Student: A lone tryptophan marks one end of the site on our target, a DUF3703 domain-containing protein from Alphaproteobacteria.

The target sequence is MGREIISAALAQEYRLHAEALQAGDIPSAWNHLERAHILAQAWLVPHIVSHGKMLAFAVAQRDWREAAGQILRLVLAPLGNLTGRLPFGNTGRSIVNAFAPMDIPPDLAVILTRGDE

The starting minibinder, 94 residues long, is SKLEELKEFYLFVARDTMASMRDVMDLRRELKQQGGSPHIKFILGYIKYALRFFKGVLKAAAANAKPIAEDPEVQAVAAEQADVLAENDAVEAQ

The two are predicted to dock like this:
Amino acid sequence: MGREIISAALAQEYRLHAEALQAGDIPSAWNHLERAHILAQAWLVPHIVSHGKMLAFAVAQRDWREAAGQILRLVLAPLGNLTGRLPFGNTGRSIVNAFAPMDIPPDLAVILTRGDE
Amino acid sequence: SKLEELKEFYLFVARDTMASMRDVMDLRRELKQQGGSPHIKFILGYIKYALRFFKGVLKAAAANAKPIAEDPEVQAVAAEQADVLAENDAVEAQ
Repeated sequence: MGREIISAALAQEYRLHAEALQAGDIPSAWNHLERAHILAQAWLVPHIVSHGKMLAFAVAQRDWREAAGQILRLVLAPLGNLTGRLPFGNTGRSIVNAFAPMDIPPDLAVILTRGDE
Repeated sequence: SKLEELKEFYLFVARDTMASMRDVMDLRRELKQQGGSPHIKFILGYIKYALRFFKGVLKAAAANAKPIAEDPEVQAVAAEQADVLAENDAVEAQ
């Protein structure tokens, strides 16, 4: 039940990312990947996939600073999952510290609360 | 300019990598206090790999920063990098 709600929300964020990219709306395209990371980070494979998608997008945008940061986060991500050190609300972007907790957008907080039931 | 872009890239990558290394070394320290369960030993092995990878990233970044090596901000970060690498080497010797 709960995983299905979060999985559906995650899939929707990836669809919205693609739509924003097709529309040329790069800020929205990043926003949806950030939201996907917040949703995905509790599970090892979805967590790694979210960083992989950020890396691919950074490379497509020729954002080499972001790409380098995503490579580091791909290495770090398993440690968060294996140790339970999961910084809730973290966007996964390279400009934020990989282990820094951040405020969770209220709509995602509702989804995450329902997914834990 | 190209030199300003190189400086911004170097400072960002070096600082991000050093922050990651510090966080991972802190995590390693905490896990070593918990003893030697097979789960912890696996994570410590992964940490060893991760720290070696990050060390390589710092060295590559420094090598690519040669054109800006005299910049005072670059020199300050390079000194901080040396401190982080020395701490990492001490951790590897354990």

How do they meet?

Tutor: Beyond that tryptophan, W64, the target presents a largely hydrophobic helical surface, with R65, R73, R85 and the loop residue F99 alongside. The binder lays its first two helices against it. Every structure here, and every gain, loss or tie, is a computational estimate rather than a measurement. Each variant is compared with the template, the best design so far.

Student: Is the effect of the binder mutations S20→Y + E30→Y on affinity positive, negative, or null?

Tutor: Strongly negative, by prediction. In helix 1, S20 touches only target L76, while tyrosine also reaches L72, A98 and F99 and hydrogen-bonds to R73. However, Y30 gives up the salt bridge to target R85 and finds no lasting replacement. That loss, or strain from fitting a ring at position 20, may outweigh the added contacts.

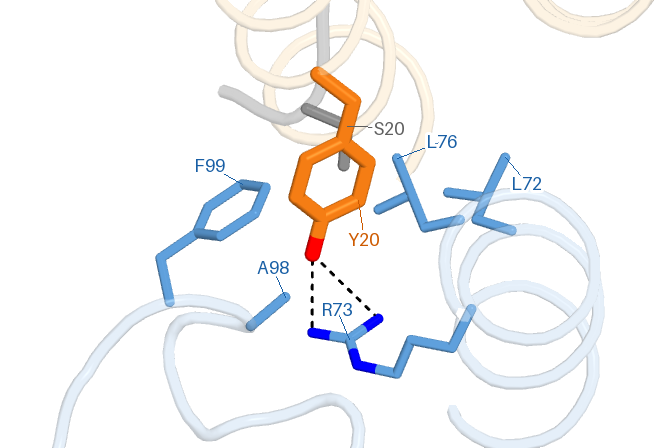
S20→Y is shown with the old side chain in gray, the new one in orange, and target L72, R73, L76, A98 and F99 in blue. Only one of the repeated predictions is pictured each time, with dashes for its possible hydrogen bonds; only those that persist from model to model count as bonds in the text.

Student: What verdict would you give L27→P + F54→Y?

Tutor: Very unfavourable; predicted binding falls sharply. In the template, L27 rests against target T83 and R85, and F54, in helix 2, against L72, V75 and L76. The variant cannot be placed reliably, so I can only infer a cause: proline may disrupt helix 1, and tyrosine may bury an unpaired hydroxyl.

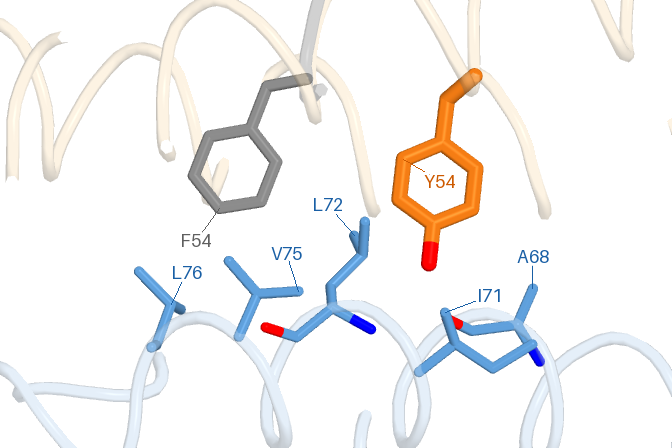
F54→Y is overlaid on the template's pose, near target L72, V75 and L76.

Student: Rank F12→L + S20→D against the template: which binds more strongly?

Tutor: The variant is predicted to be stronger, and becomes the template. L12 keeps the phenylalanine's contact with target R65 but loses S94, while D20 touches target L76 as serine does. Binder F9 also loses target A68. These contacts don't explain the gain, and neither mutation can be credited alone.

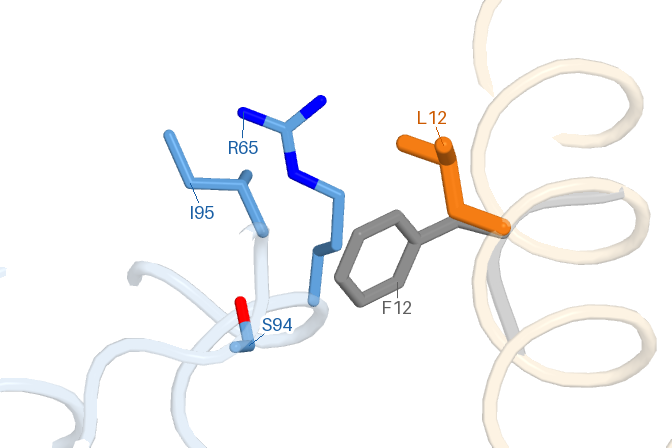
F12→L is shown beside target R65, S94 and I95.

Student: What is the effect of I43→H + F53→P?

Tutor: A large computed loss. Both sit in helix 2, where I43 meets target L82 and T83, and F53 covers target I71 and V75. No dependable arrangement emerges for the variant. Histidine is more polar than isoleucine, and proline removes both an aromatic ring and a backbone hydrogen-bond donor, so either could be responsible.

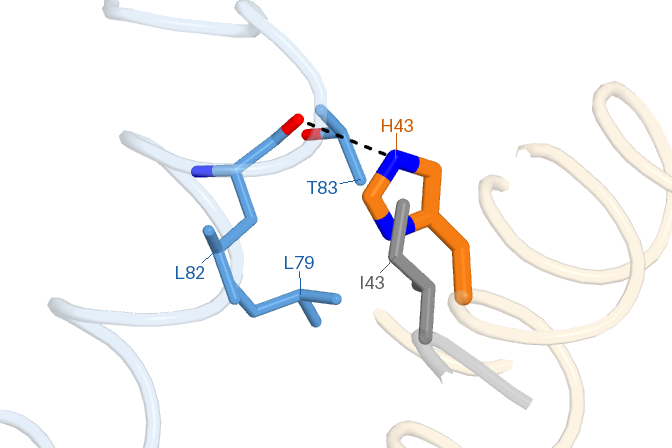
I43→H appears with target L79, L82 and T83.

Student: And your verdict on Y46→W + F53→D?

Tutor: Unfavourable; expected binding drops a long way. Binder Y46, in helix 2, lies against target V75, P78 and L79 and hydrogen-bonds to the V75 backbone. The new contacts are uncertain, but tryptophan lacks the tyrosine's hydroxyl, and D53 would bring a charge to hydrophobic target I71 and V75.

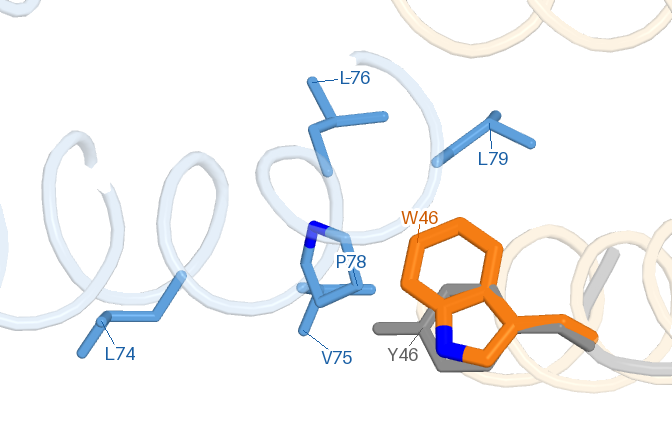
Y46→W is drawn near target V75, P78 and L79.

Student: Which binds more strongly, L27→Y + Y46→I or the template?

Tutor: The template, by a wide predicted margin. The variant's position on the target is unresolved. An isoleucine side chain cannot make the hydrogen bond to target V75, and tyrosine may be too bulky for the leucine's place beside target T83 and R85.

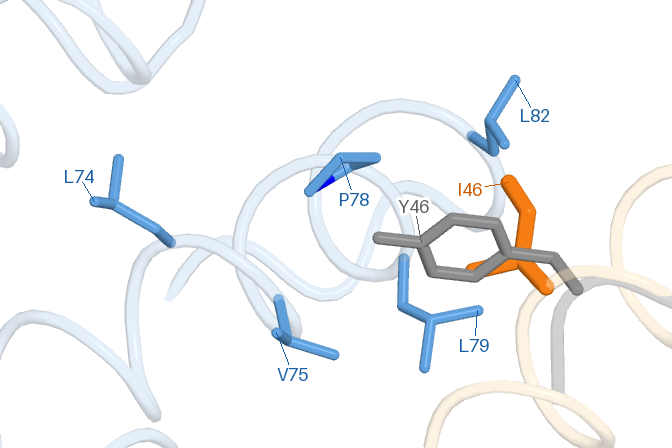
Y46→I is superimposed on the template's pose, with target V75, P78, L79 and L82.

Student: Is D23→W positive, negative, or null?

Tutor: Positive for modelled affinity, and it joins the template. Aspartate at this helix 1 position touches only target F99, whereas tryptophan spans L76, L79, R85 and F99. Its broad ring probably covers nonpolar surface that a small, charged side chain leaves open. Elsewhere, binder F9 regains target A68 and binder L27 reaches target L79, although binder F54 loses target L76.

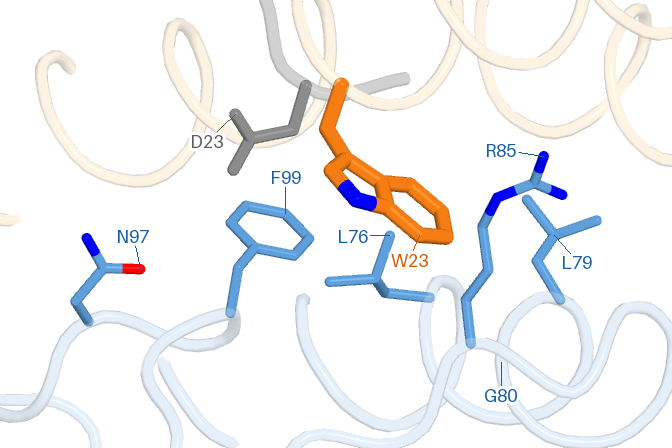
D23→W is shown among target L76, L79, R85 and F99.

Student: How would you judge D16→Q?

Tutor: Unfavourable; predicted binding goes down. D16, in helix 1, leans on target L72 and forms a salt bridge with R73. Glutamine trades both for a hydrogen bond to the backbone of target S94. That neutral interaction seems a poor substitute for the charge pair and its accompanying packing.

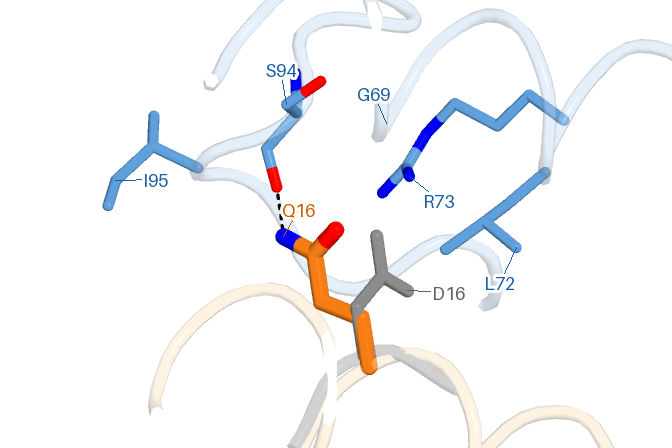
D16→Q appears beside target L72, R73 and S94.

Student: Where does F42→Y + Y46→R rank against the template?

Tutor: Far below it in computed binding. Binder F42 normally touches target L82, one helical turn from binder Y46. With no trustworthy placement for the variant, the cause is uncertain, but flexible, charged arginine seems ill suited to replace a ring lying on target P78 and L79.

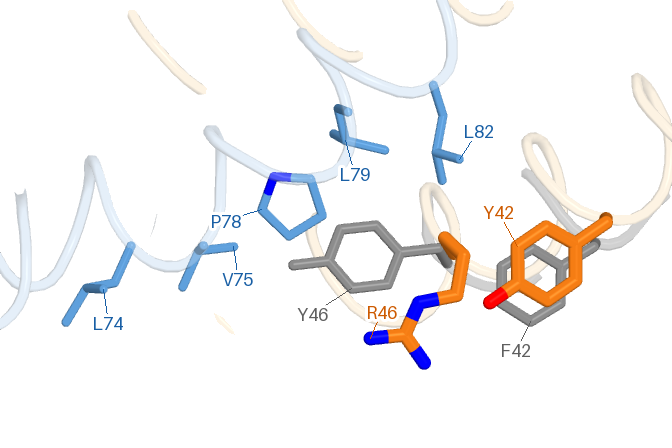
F42→Y + Y46→R is drawn with target V75, P78, L79 and L82.

Student: Which way does L12→F + D20→S move affinity?

Tutor: Upward, by prediction, so this is the new template. F12 reaches target G69 and S94 as well as R65. S20 settles against target L76, which D20 only grazes, and binder F54 recovers L76 too. This reverses a pair of mutations that is favoured when position 23 is aspartate. Their value apparently depends on context, perhaps because W23 now shares target L76 with position 20.

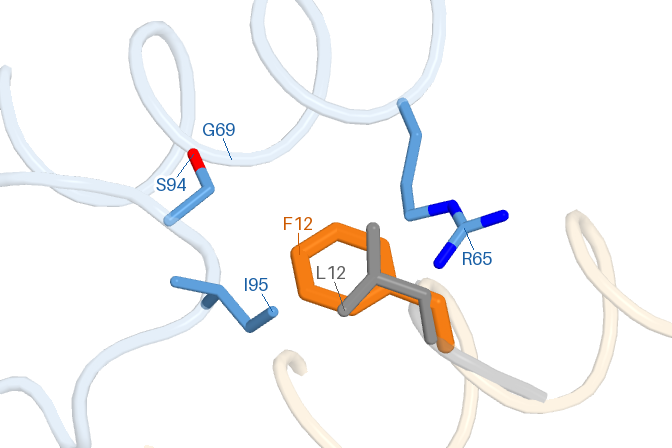
L12→F is shown near target R65, G69 and S94.

Student: What verdict does E8→L + F12→S get?

Tutor: Neutral; expected binding is about flat, and the template stays. L8 replaces the salt bridge to target R65 with packing against it. S12 still touches R65 but loses target G69 and S94. This end of helix 1 may be tolerant, or the mutations may offset each other.

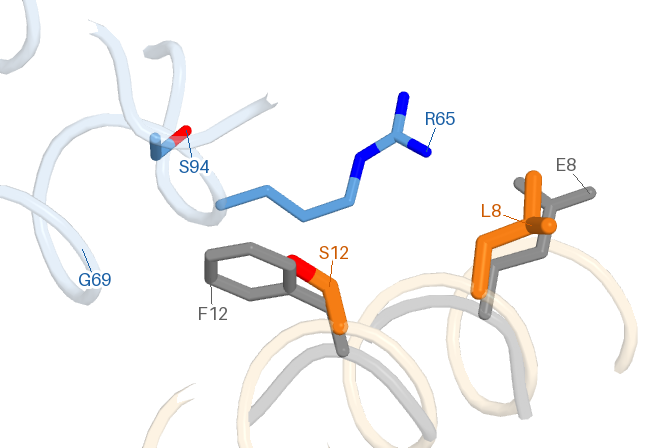
E8→L + F12→S appears with target R65, G69 and S94.

Student: Rank Y46→F + I47→A against the template.

Tutor: The template is predicted to bind much more strongly. F46 loses the backbone hydrogen bond and the contacts with target P78 and L79, merely brushing V75. A47 no longer holds target L79. Binder I43 and F53 also lose target T83 and I71, respectively, suggesting that helix 2 loosens along its length.

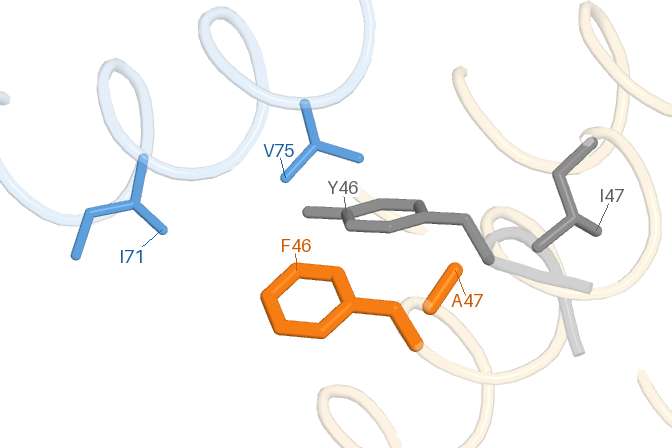
Y46→F + I47→A is shown by target I71 and V75, with the old binder overlaid on the new pose.

Student: Is the effect of A78→N + D83→E positive, negative, or null?

Tutor: Essentially null in the prediction, so neither is kept. These binder positions lie in helix 3 and have no persistent contact with the target before or after, which probably explains the tie.

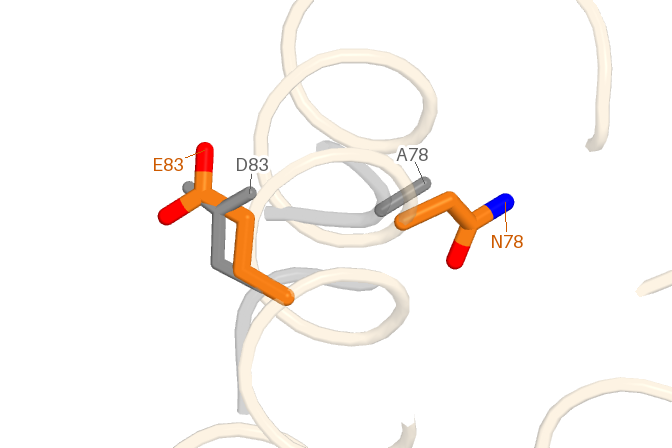
A78→N + D83→E is shown with no target residue near enough to draw.

Student: Your verdict on S20→V + Y46→F?

Tutor: Very unfavourable for modelled binding. F46 stays against target P78 and L79 but cannot hydrogen-bond to V75. V20 keeps target L76 and adds F99, and binder T17 gains target L72, yet binder W23 loses target L79 and binder F54 loses target L76. The missing hydroxyl is a plausible cause, as is valine crowding its neighbours.

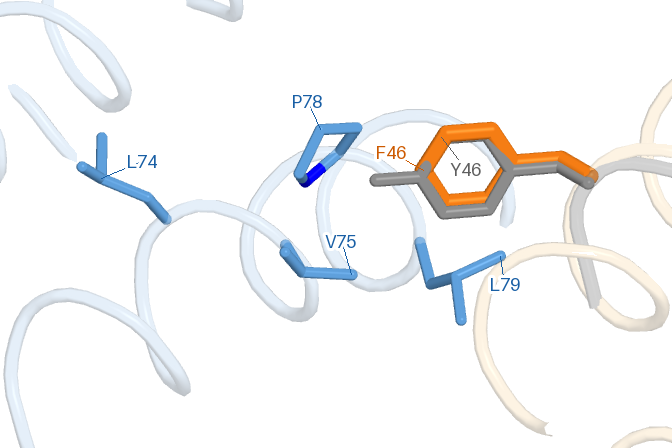
Y46→F is drawn beside target L74, V75, P78 and L79.

Student: Which binds more strongly, A19→L or the template?

Tutor: Neither; their predicted binding looks equivalent, and alanine stays. Leucine turns a glancing contact between helix 1 and target F99 into firmer packing. It may add little because binder W23 already lies against that ring.

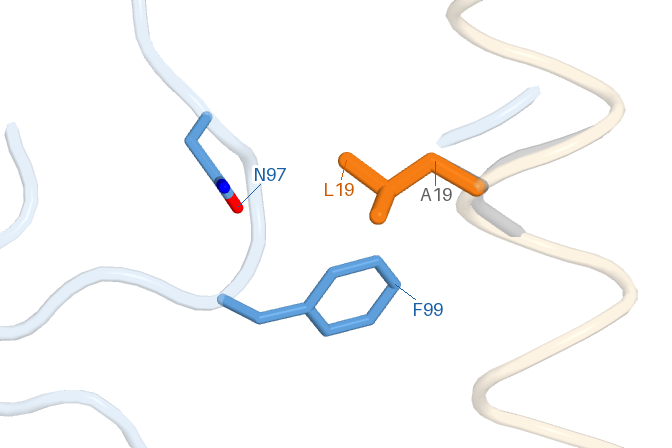
A19→L appears next to target N97 and F99.

Student: What effect does D16→Y + W23→E have?

Tutor: A strongly negative one on computed affinity. Y16 touches target G69, L72 and S94, but has a hydrogen bond to R73 in place of the salt bridge. E23 retains only target F99, giving up L76, L79 and R85. Both mutations probably cost something, given the single mutations at these positions.

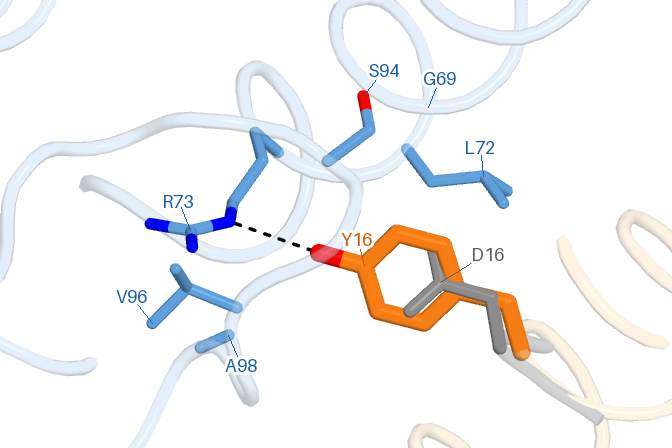
D16→Y is shown among target G69, L72, R73 and S94.

Student: How would you judge F12→V + Y46→E?

Tutor: Unfavourable; expected binding goes down. V12 keeps only target R65. E46 loses the hydrogen bond to target V75 and the packing on P78, and scarcely reaches L79, which binder L27 also loses. Since serine at position 12 is tolerated in another pairing, I suspect the glutamate, though it isn't isolated here.

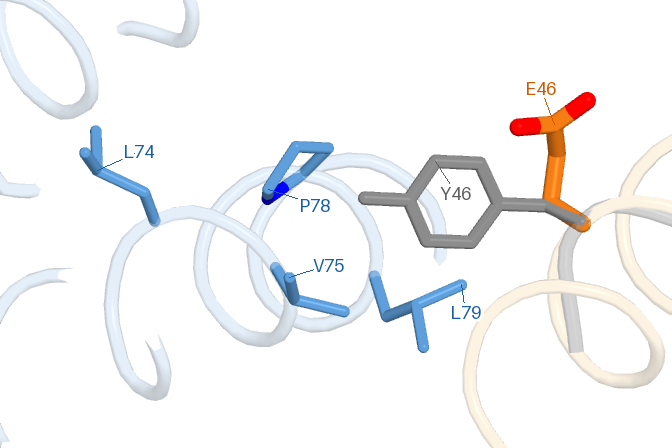
Y46→E is drawn with target L74, V75, P78 and L79.

Student: Which design comes out best overall?

Tutor: The starting design with D23→W alone, since the mutations at positions 12 and 20 are undone. It is predicted to bind far better than the start, and its interface is modelled with confidence.

Its sequence is SKLEELKEFYLFVARDTMASMRWVMDLRRELKQQGGSPHIKFILGYIKYALRFFKGVLKAAAANAKPIAEDPEVQAVAAEQADVLAENDAVEAQ

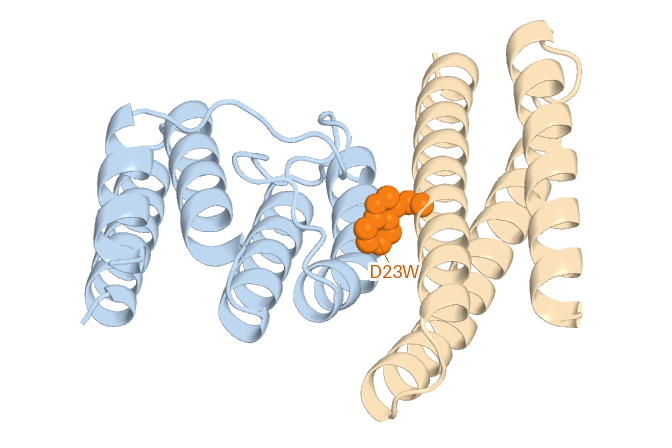
The whole final complex shows the target in pale blue and the binder in pale orange, with the D23→W side chain as orange spheres.

Student: So what does this target want from a binder?

Tutor: The predictions favour a hydrophobic centre bordered by acidic side chains. On helix 1, that means tryptophan at 23 across target L76, L79, R85 and F99, with a small serine at 20 and aliphatic V24 and L27 nearby. Binder D16 pairs with target R73, E30 with R85, and E8 with R65; the evidence is clearest for D16. Binder F9 and F12 cover the end around target R65, where positions 8 and 12 seem more forgiving.

On helix 2, they favour tyrosine at 46, offering a ring to target P78 and L79 and a hydroxyl to the V75 backbone. Every variant replacing it fares worse, though each carries a second mutation. Binder I43, I47, F53 and F54 complete the nonpolar face.

The predictions argue against proline in these helices, charges in place of the central aromatic residues, and giving up the salt bridge at 16. Extra contacts alone are no guarantee of a gain, so judge each side chain alongside the neighbours that share its patch of the target.